# Editing an antibody against a DUF2958 domain-containing protein

The surface this antibody covers is a patch of helices and loops on a DUF2958 domain-containing protein from Alphaproteobacteria. It takes in the target's N-terminal tail, the helix that follows, a loop of prolines and acidic residues, and part of a later helix.

Target sequence: MPQKLITKAIAGKLISNWDKDGDITPPVARIVSPVGGATWLLLCAKPEDPDIMFGLCDLGMGEPELGYVSLAELKAIRVPVRVRFGNENRKLGELPLERDLYFEATHPLMVYWQAAKDAGRIIEYPDKLKAAAAKLAESAGD

Starting antibody Fv: VH: EVQLQESGAELMKPGASVKISCKATGYNITDYDTEWIKQRPGHSLEWIGEIYFGDGEIYYNEKVKGKVTFTADASSNTAYMQLSSLTSEDSAVYYCARGNFIMDYWGQGTTLTVSS VL: DIELTQSPATLSVTPGDSVSLSCRASQSLDANVHWYQQKSHESPRLLIKYIYVSASGIPSRFSGSGSGTDFTLSINSVETEDFGVYFCQQNEGDTYTFGGGTKLDIK

Computed backbone of the complex, before any changes:
């Protein structure tokens, strides 16, 4: 049974972050495609319309970006499941996106963004995040 | 356009069971939570629980565990709450509401009277 | 369970008065505090969501504020249609809870 992408508790945290600075505020939730490489790190949601969320988006195509995303659109995504059969790829079905139930952010969103820019994908390895944090601190000193 | 229509008032004897319906119009009940709320005369609102038909998740307030059962019928766009083993403490108005992180639309309420 | 304590229990006012209704939580809450109005013989109506955001169609004389454990519903220049009971509600915990209500009565 798939879990809700966003719980009421997570929605409240996302909404409370709306006016907070991404330089000091960690993302609240990680949404993933069960196949392929798509990942979303969600920071905040608009209180007037929580369908409008903001975060770091990586569609698995080498271009992670900060941006807005619709909760309804995330809920509607179906990712095809394909299996190799001889020289053919056959579609067996579709899966929805999932929420990473074990995600706990260790850094502000902007650190994740810097690390993702450097790697061409969202990266959560501690040494990569530490390096990204140091890079941002050096740039702010300039 | 969003509207929740509850079933009519019920007069029941202790020990019986009752099933209250909540028909939704203007939206598909499989896309939202359905919340159930109890209000005894002169008392505050008490959350009974919720059901989300998208994944079948059901949450009951611990205080009503074993008393209440939630079901729904997607084809009629109707949610149901069954109360069992009725006592006078179950006499109240029962509301259903649409859950969109918050309870944004409410039914008109179903008055249940349990008397001997 | 997260308890919400509303005060005062009853508030008697004359139309035109401005009032504040208090809701105190047993623990700190994020944005998951909402306010409902219930007029006599009616179902509750959502007034304010997420502490301060007006629901659709709610007059601007209603506003919400607060943080942590202390939350307030304010009504500027009470009108005769505003008399009724006001409830705060939280949905941050696994069990939703309501405050005991504040009855707004005509003086």
């Amino acid at each position: 049974m798939p879990q809700k992408l966003i719980t009421k508790a997570i929605a409240g945290k996302l909404i409370s972050n709306w006016d907070k600075d991404g330089d000091i505020t960690p993302p609240v939730a990680r949404i993933v495609s069960p196949v392929g490489g798509a990942t979303w790190l969600l920071l905040c949601a608009k209180p007037e319309d929580p369908d409008i969320m903001f975060g770091l988006c990586d569609l698995g195509m080498g271009e992670p970006e900060l941006g807005y995303v619709s909760l309804a659109e995330l809920k509607a995504i179906r990712v095809p499941v394909r299996v190799r059969f001889g020289n053919e790829n056959r579609k067996l079905g579709e899966l929805p996106l999932e929420r990473d139930l074990y995600f706990e952010a260790t850094h502000p969103l902007m650190v994740y963004w810097q690390a993702a820019k450097d790697a061409g994908r969202i990266i959560e390895y501690p040494d990569k995040l530490k390096a990204a944090a140091a890079k941002l601190a050096e740039s702010a000193g300039d | 356009e969003v509207q929740l229509q509850e079933s009519g008032a019920e007069l029941m004897k202790p020990g019986a069971s009752v099933k209250i319906s909540c028909k939704a119009t203007g939206y598909n009940i499989t896309d939202y939570d359905t919340e159930w709320i109890k209000q005894r005369p002169g008392h505050s609102l008490e959350w009974i629980g919720e059901i989300y038909f998208g994944d079948g998740e059901i949450y009951y307030n611990e205080k009503v565990k074993g008393k209440v059962t939630f079901t729904a019928d997607a084809s009629s766009n109707t949610a149901y709450m069954q109360l069992s083993s009725l006592t006078s403490e179950d006499s109240a108005v029962y509301y259903c509401a649409r859950g969109n992180f918050i309870m944004d639309y409410w039914g008109q309420g179903t008055t249940l009277t349990v008397s001997s | 369970d997260i308890e919400l304590t509303q005060s005062p229990a009853t508030l008697s006012v004359t139309p035109g008065d401005s009032v504040s209704l208090s809701c105190r939580a047993s623990q700190s809450l994020d944005a998951n505090v909402h306010w409902y109005q219930q007029k006599s013989h009616e179902s509750p109506r959502l007034l304010i969501k997420y502490i301060y955001v007006s629901a659709s169609g709610i007059p601007s004389r209603f506003s919400g504020s607060g943080s942590g454990t202390d939350f307030t519903l304010s009504i500027n220049s009470v009108e005769t249609e505003d008399f009724g009971v006001y409830f705060c509600q939280q949905n941050e915990g696994d069990t939703y809870t309501f405050g005991g209500g504040t009855k707004l009565d005509i003086k």

HC and LC mark the antibody's heavy and light chains, each numbered sequentially, and residues without either label belong to the target. All structures and binding effects here are computed predictions, not bench measurements. The starting design is the first running best.

## HC Y52->L and LC Y50->L

The predicted effect of HC Y52->L with LC Y50->L on binding is negative. In the starting design, HC Y52 in CDR-H2 rests against K4, and LC Y50 in CDR-L2 against I15 and P50. The mutant cannot be placed reliably. Leucine may be a poor substitute for a broad ring, at either site or both.

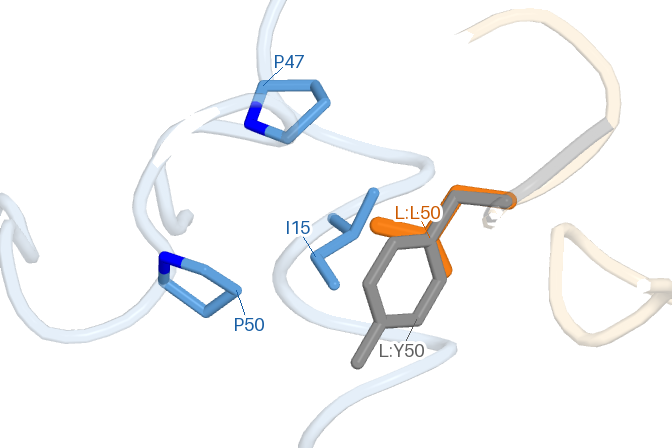
LC Y50->L, overlaid on the earlier pose near I15, P47 and P50, with the old side chain gray, the new one orange and target residues blue. Only one of the repeated predictions is pictured each time, with dashes for its possible hydrogen bonds; the discussion ignores those that don't recur across predictions.

## HC Y52->A and HC E57->L

The variant with HC Y52->A and HC E57->L shows improved predicted binding. Alanine only grazes K4, but HC L57, also in CDR-H2, settles against P2, Q3 and K4, where glutamate made little contact. Leucine plausibly suits the proline ring and the carbon stretches of its neighbors. Both edits carry forward.

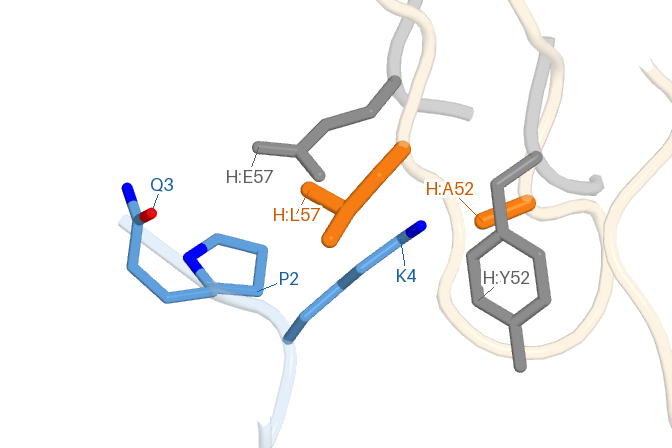
HC E57->L and HC Y52->A beside P2, Q3 and K4.

## HC D33->S, LC D30->Q and LC Y52->W

The mutant with HC D33->S, LC D30->Q and LC Y52->W should bind less avidly than the running best. Serine gives up CDR-H1 salt bridges to K4 and K8, and HC E35 also loses K8. LC Q30 trades a salt bridge with K13 for a hydrogen bond to S16, while LC W52 finds no lasting contact. Lost charge pairing is the likely cost.

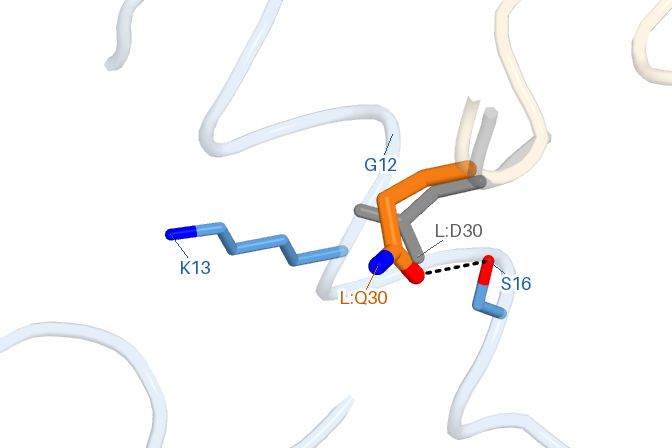
LC D30->Q near G12, K13 and S16.

## HC Y59->F, LC N32->K and LC Y96->F

With the running best as the baseline, HC Y59->F, LC N32->K and LC Y96->F together sharply lower predicted affinity. HC Y59 only brushed K4, but LC N32 hydrogen-bonded to the backbone of K8, and LC Y96 also bonded to that lysine. No dependable pose emerges. Adding positive charge beside K8 is a plausible cause.

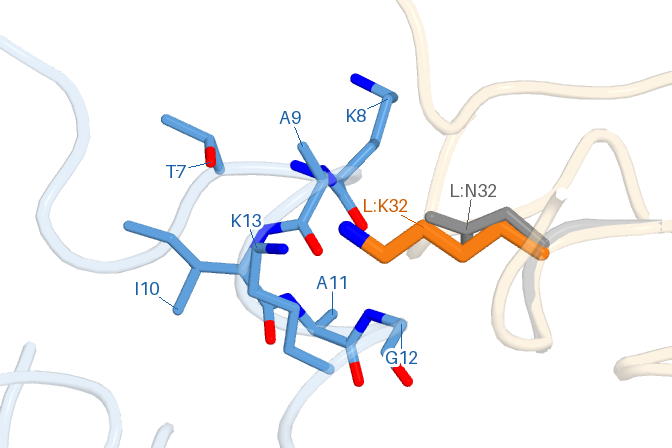
LC N32->K, overlaid on the earlier pose beside target residues T7 through K13.

## HC E35->W and LC K49->H

With HC E35->W and LC K49->H, the modelled grip is looser than before. Tryptophan lies against K8 but cannot replace glutamate's salt bridge, and LC Y96 loses its hydrogen bond there. Framework position LC 49 skims the P47 loop either way. A new salt bridge from HC D55 to K75 apparently fails to compensate.

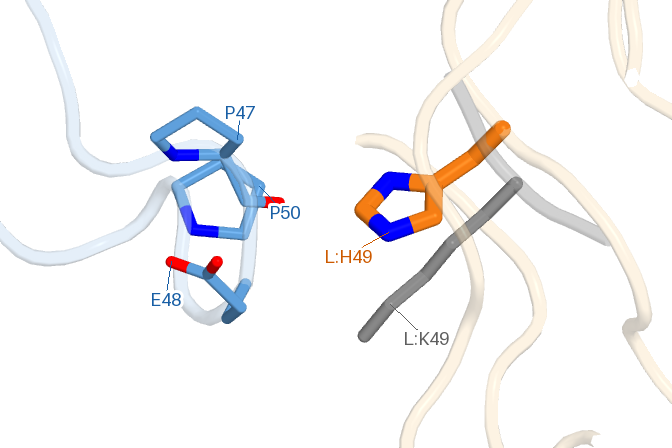
LC K49->H near P47, E48 and P50.

## HC D33->K and HC E35->P

The computed effect of HC D33->K with HC E35->P is strongly negative. Both acids paired with K8, and HC D33 with K4 too. The mutant has no trustworthy pose. Lysine probably repels those former partners, and proline may distort the antibody's strand.

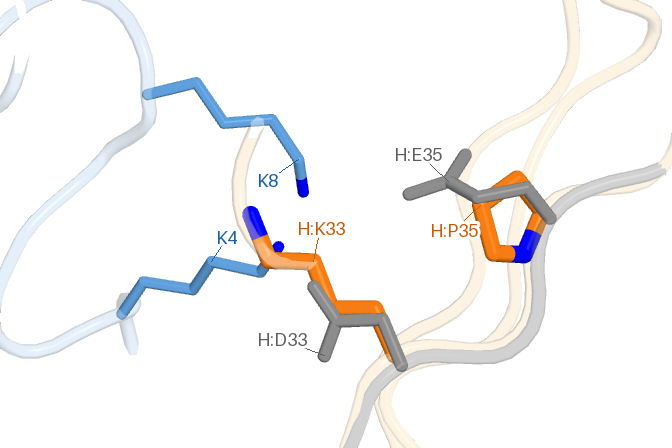
HC D33->K and HC E35->P, overlaid on the earlier pose near K4 and K8.

## HC A52->V and LC N91->R

The variant with HC A52->V and LC N91->R shows greatly reduced predicted binding. HC A52 hardly reached K4, whereas LC N91 in CDR-L3 sat against K8. The new pose is uncertain, but a bulky cation beside K8 seems likely to be unwelcome. Valine may also contribute.

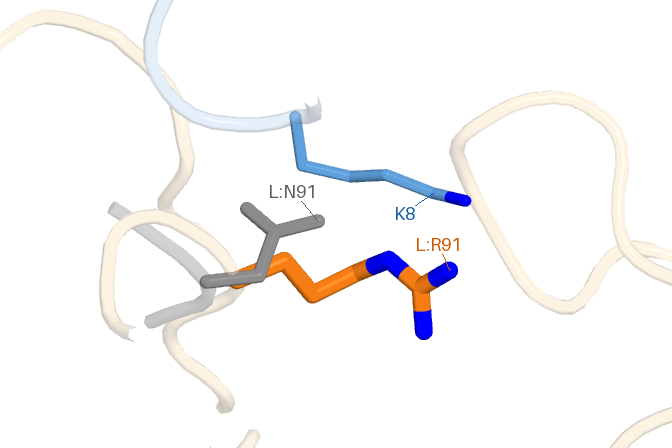
LC N91->R beside K8.

## LC Y52->F and LC E92->D

The mutant with LC Y52->F and LC E92->D should bind about as well as the running best, which stays in place. LC 52 loses a faint touch on P47, and LC 92 still only grazes A9. Elsewhere, HC D33, HC E35 and LC Y96 lose their bonds to K8, while LC D94 bonds to the backbone of K8 and A9. These shifts don't clearly explain the tie.

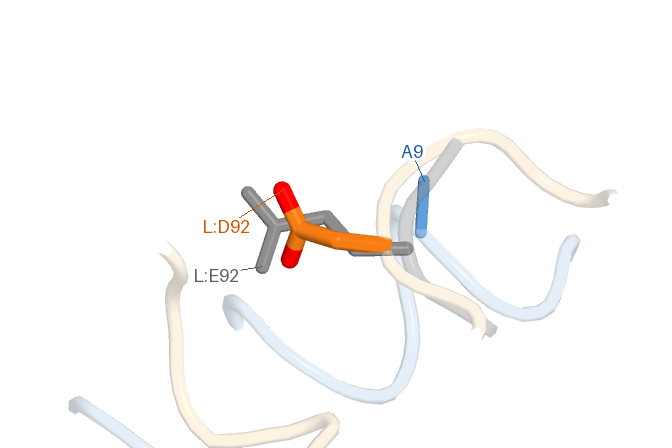
LC E92->D beside A9.

## HC D55->L and HC N100->Y

Relative to the running best, HC D55->L with HC N100->Y raises predicted affinity. HC L55 takes over from HC L57 against K4, which aspartate scarcely reached. In CDR-H3, HC Y100 hydrogen-bonds to D51, where asparagine had no stable partner. Nonpolar cover for the lysine's stem and tyrosine's longer reach could each help. Both edits are kept.

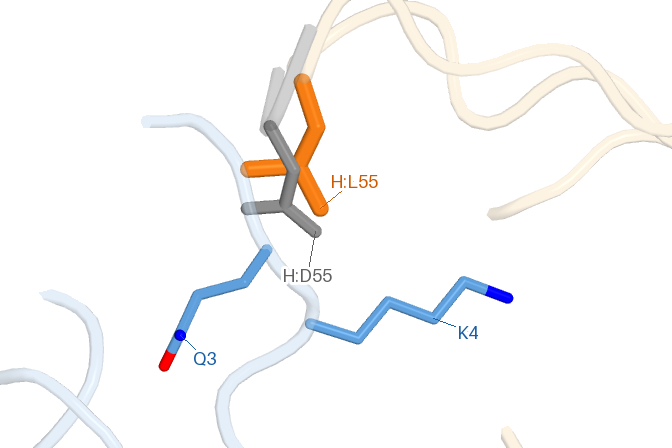
HC D55->L beside Q3 and K4.

## HC L57->N, HC Y100->F and LC A31->I

With HC L57->N, HC Y100->F and LC A31->I, the predicted grip is much looser. HC N57 keeps P2 but drops Q3. HC F100 lies against P50, D51 and L71, with no hydroxyl to bond to D51. In CDR-L1, LC I31 loses alanine's contact with I15 and its backbone bond to S16. Isoleucine may be too bulky beside the helix, though any of these losses could matter.

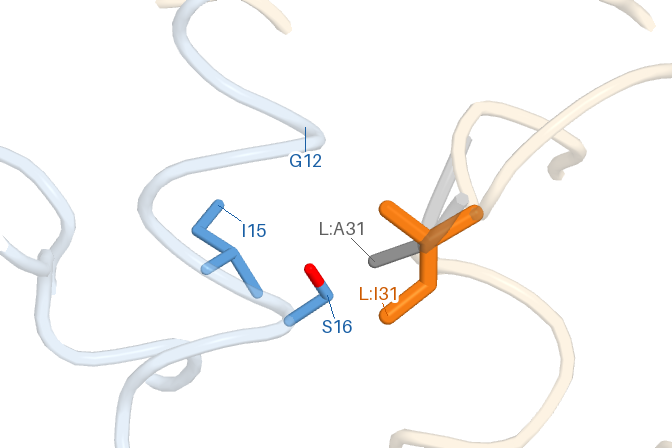
LC A31->I against G12, I15 and S16.

## HC Y100->R and LC N91->S

The modelled effect of HC Y100->R with LC N91->S is strongly negative. Arginine turns the hydrogen bond with D51 into a salt bridge, but also brings its charge close to K75. Serine withdraws to a light touch on K8 and A9. Repulsion and looser packing may outweigh the new bridge, so always check what surrounds a charged partner.

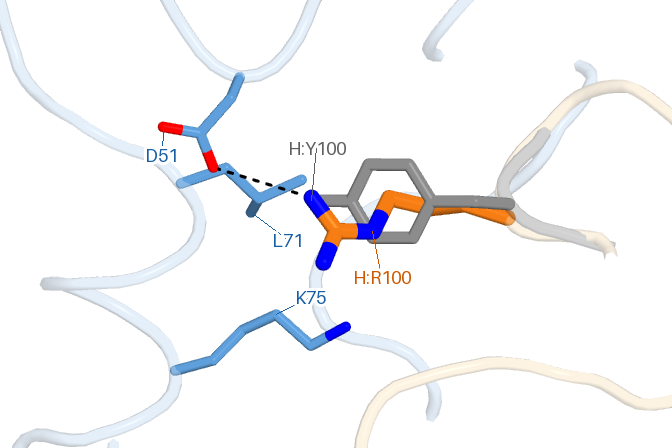
HC Y100->R near D51, L71 and K75.

## LC A55->E and LC Y96->F

The variant with LC A55->E and LC Y96->F shows essentially unchanged predicted binding and is not adopted. LC 55 stays out of steady contact, and LC F96 still rests on K8 without the hydrogen bond. The hydroxyl thus looks dispensable, which points to LC N32->K or HC Y59->F for the earlier drop involving this edit.

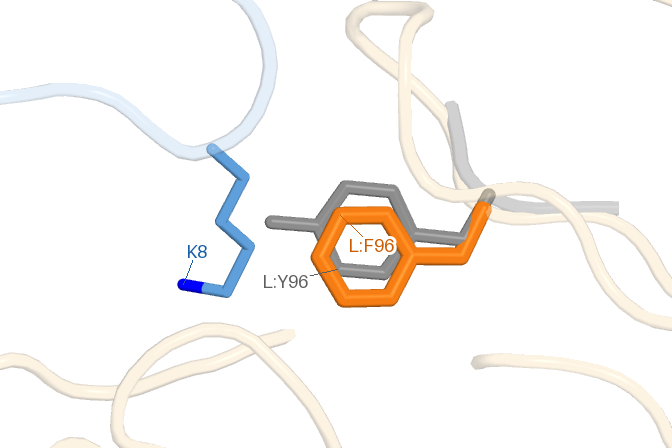
LC Y96->F beside K8.

## HC G99->S, LC N91->D and LC E92->K

The mutant with HC G99->S, LC N91->D and LC E92->K should bind more avidly than the running best. Serine adds a hydrogen bond from CDR-H3 to K8, where glycine made no steady contact, although LC Y96 loses its own. LC D91 keeps asparagine's packing on K8 and adds a negative charge, without a modelled salt bridge. LC 92 remains marginal near A9. Better surroundings for K8 may explain the gain, and all three edits carry forward.

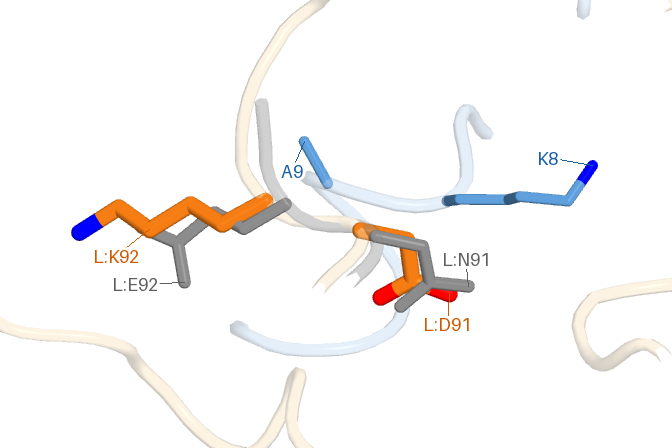
LC N91->D and LC E92->K near K8 and A9.

## HC S99->E, LC Y50->E and LC D91->G

Against the running best, HC S99->E, LC Y50->E and LC D91->G together steeply lower computed affinity. HC E99 forms a salt bridge with K8, but HC E35 loses its own, and glycine gives up most of LC 91's contact there. LC E50 keeps I15 and shifts from P50 to P47, putting a charge on a nonpolar patch. The extra acid at K8 seems merely to displace another.

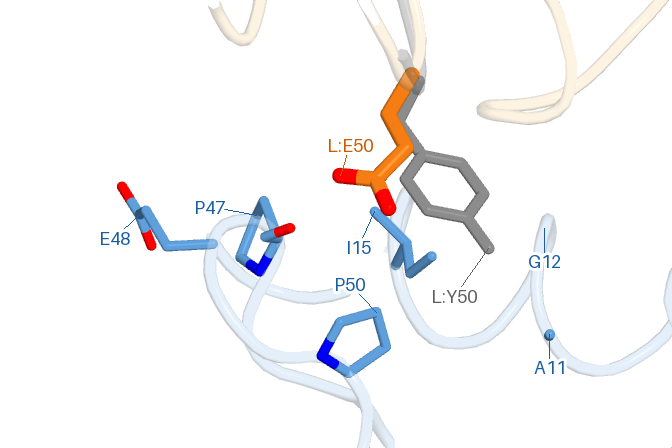
LC Y50->E near I15, P47, E48 and P50.

## LC A31->N, LC Y50->W and LC D91->G

With LC A31->N, LC Y50->W and LC D91->G, the expected grip is far looser. LC N31 loses I15 and the backbone hydrogen bond to G12. Tryptophan spreads over A11, G12, I15 and P47 but leaves P50. Glycine again scarcely meets K8, which also loses its bonds to HC D33, HC E35 and HC S99. Larger side chains may pry the helix away, or removing LC D91 may unsettle the pocket.

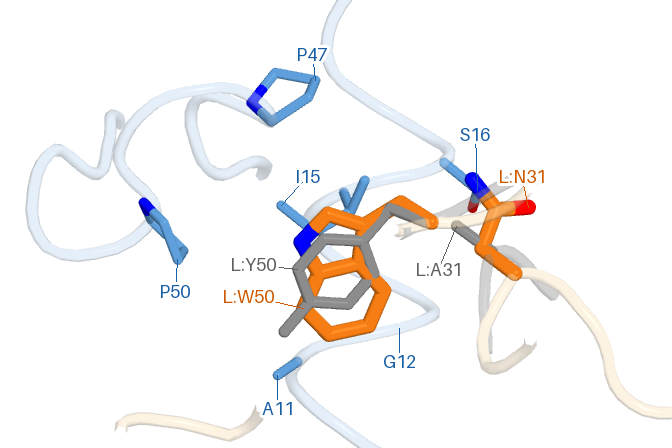
LC Y50->W and LC A31->N near G12, I15, S16 and P50.

## What this target wants from a binder

The best design overall combines HC Y52->A, D55->L, E57->L, G99->S and N100->Y with LC N91->D and E92->K. It is predicted to bind far better than the start, with a confidently modelled interface.

Final sequence: VH: EVQLQESGAELMKPGASVKISCKATGYNITDYDTEWIKQRPGHSLEWIGEIAFGLGLIYYNEKVKGKVTFTADASSNTAYMQLSSLTSEDSAVYYCARSYFIMDYWGQGTTLTVSS VL: DIELTQSPATLSVTPGDSVSLSCRASQSLDANVHWYQQKSHESPRLLIKYIYVSASGIPSRFSGSGSGTDFTLSINSVETEDFGVYFCQQDKGDTYTFGGGTKLDIK

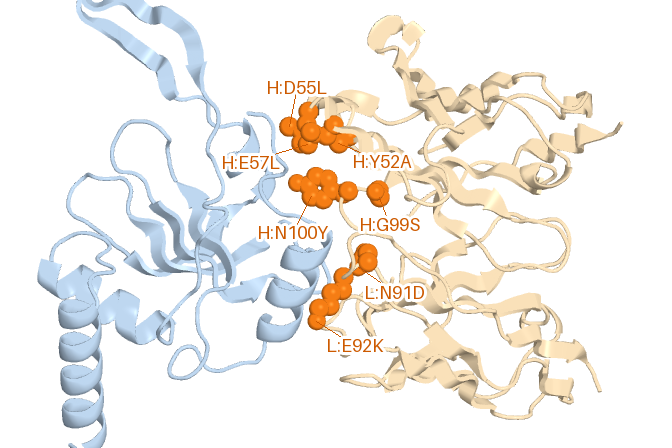
The final complex, target pale blue and binder pale orange, with side chains that differ from the start as orange spheres.

The predictions favor an acidic, polar pocket for K8. HC D33, E35 and E50 supply salt bridges, HC S99 and LC N32 supply hydrogen bonds, and LC D91 and an aromatic ring at LC 96 line the sides.

Around that pocket, they favor leucines at HC 55 and 57 over P2 to K4, alongside alanine at HC 52. Tyrosine at HC 100 bonds to both D51 and K75, while HC F101 covers I6, A11, P50 and L71. A small residue at LC 31 fits the helix at G12, and LC Y50 spans I15 and P50.

They disfavor positive charge near K8 or K75, replacing the CDR-H1 acids, enlarging LC 31, shrinking LC 91 and exchanging LC Y50. Because every edit came with others, these preferences are inferences from combinations.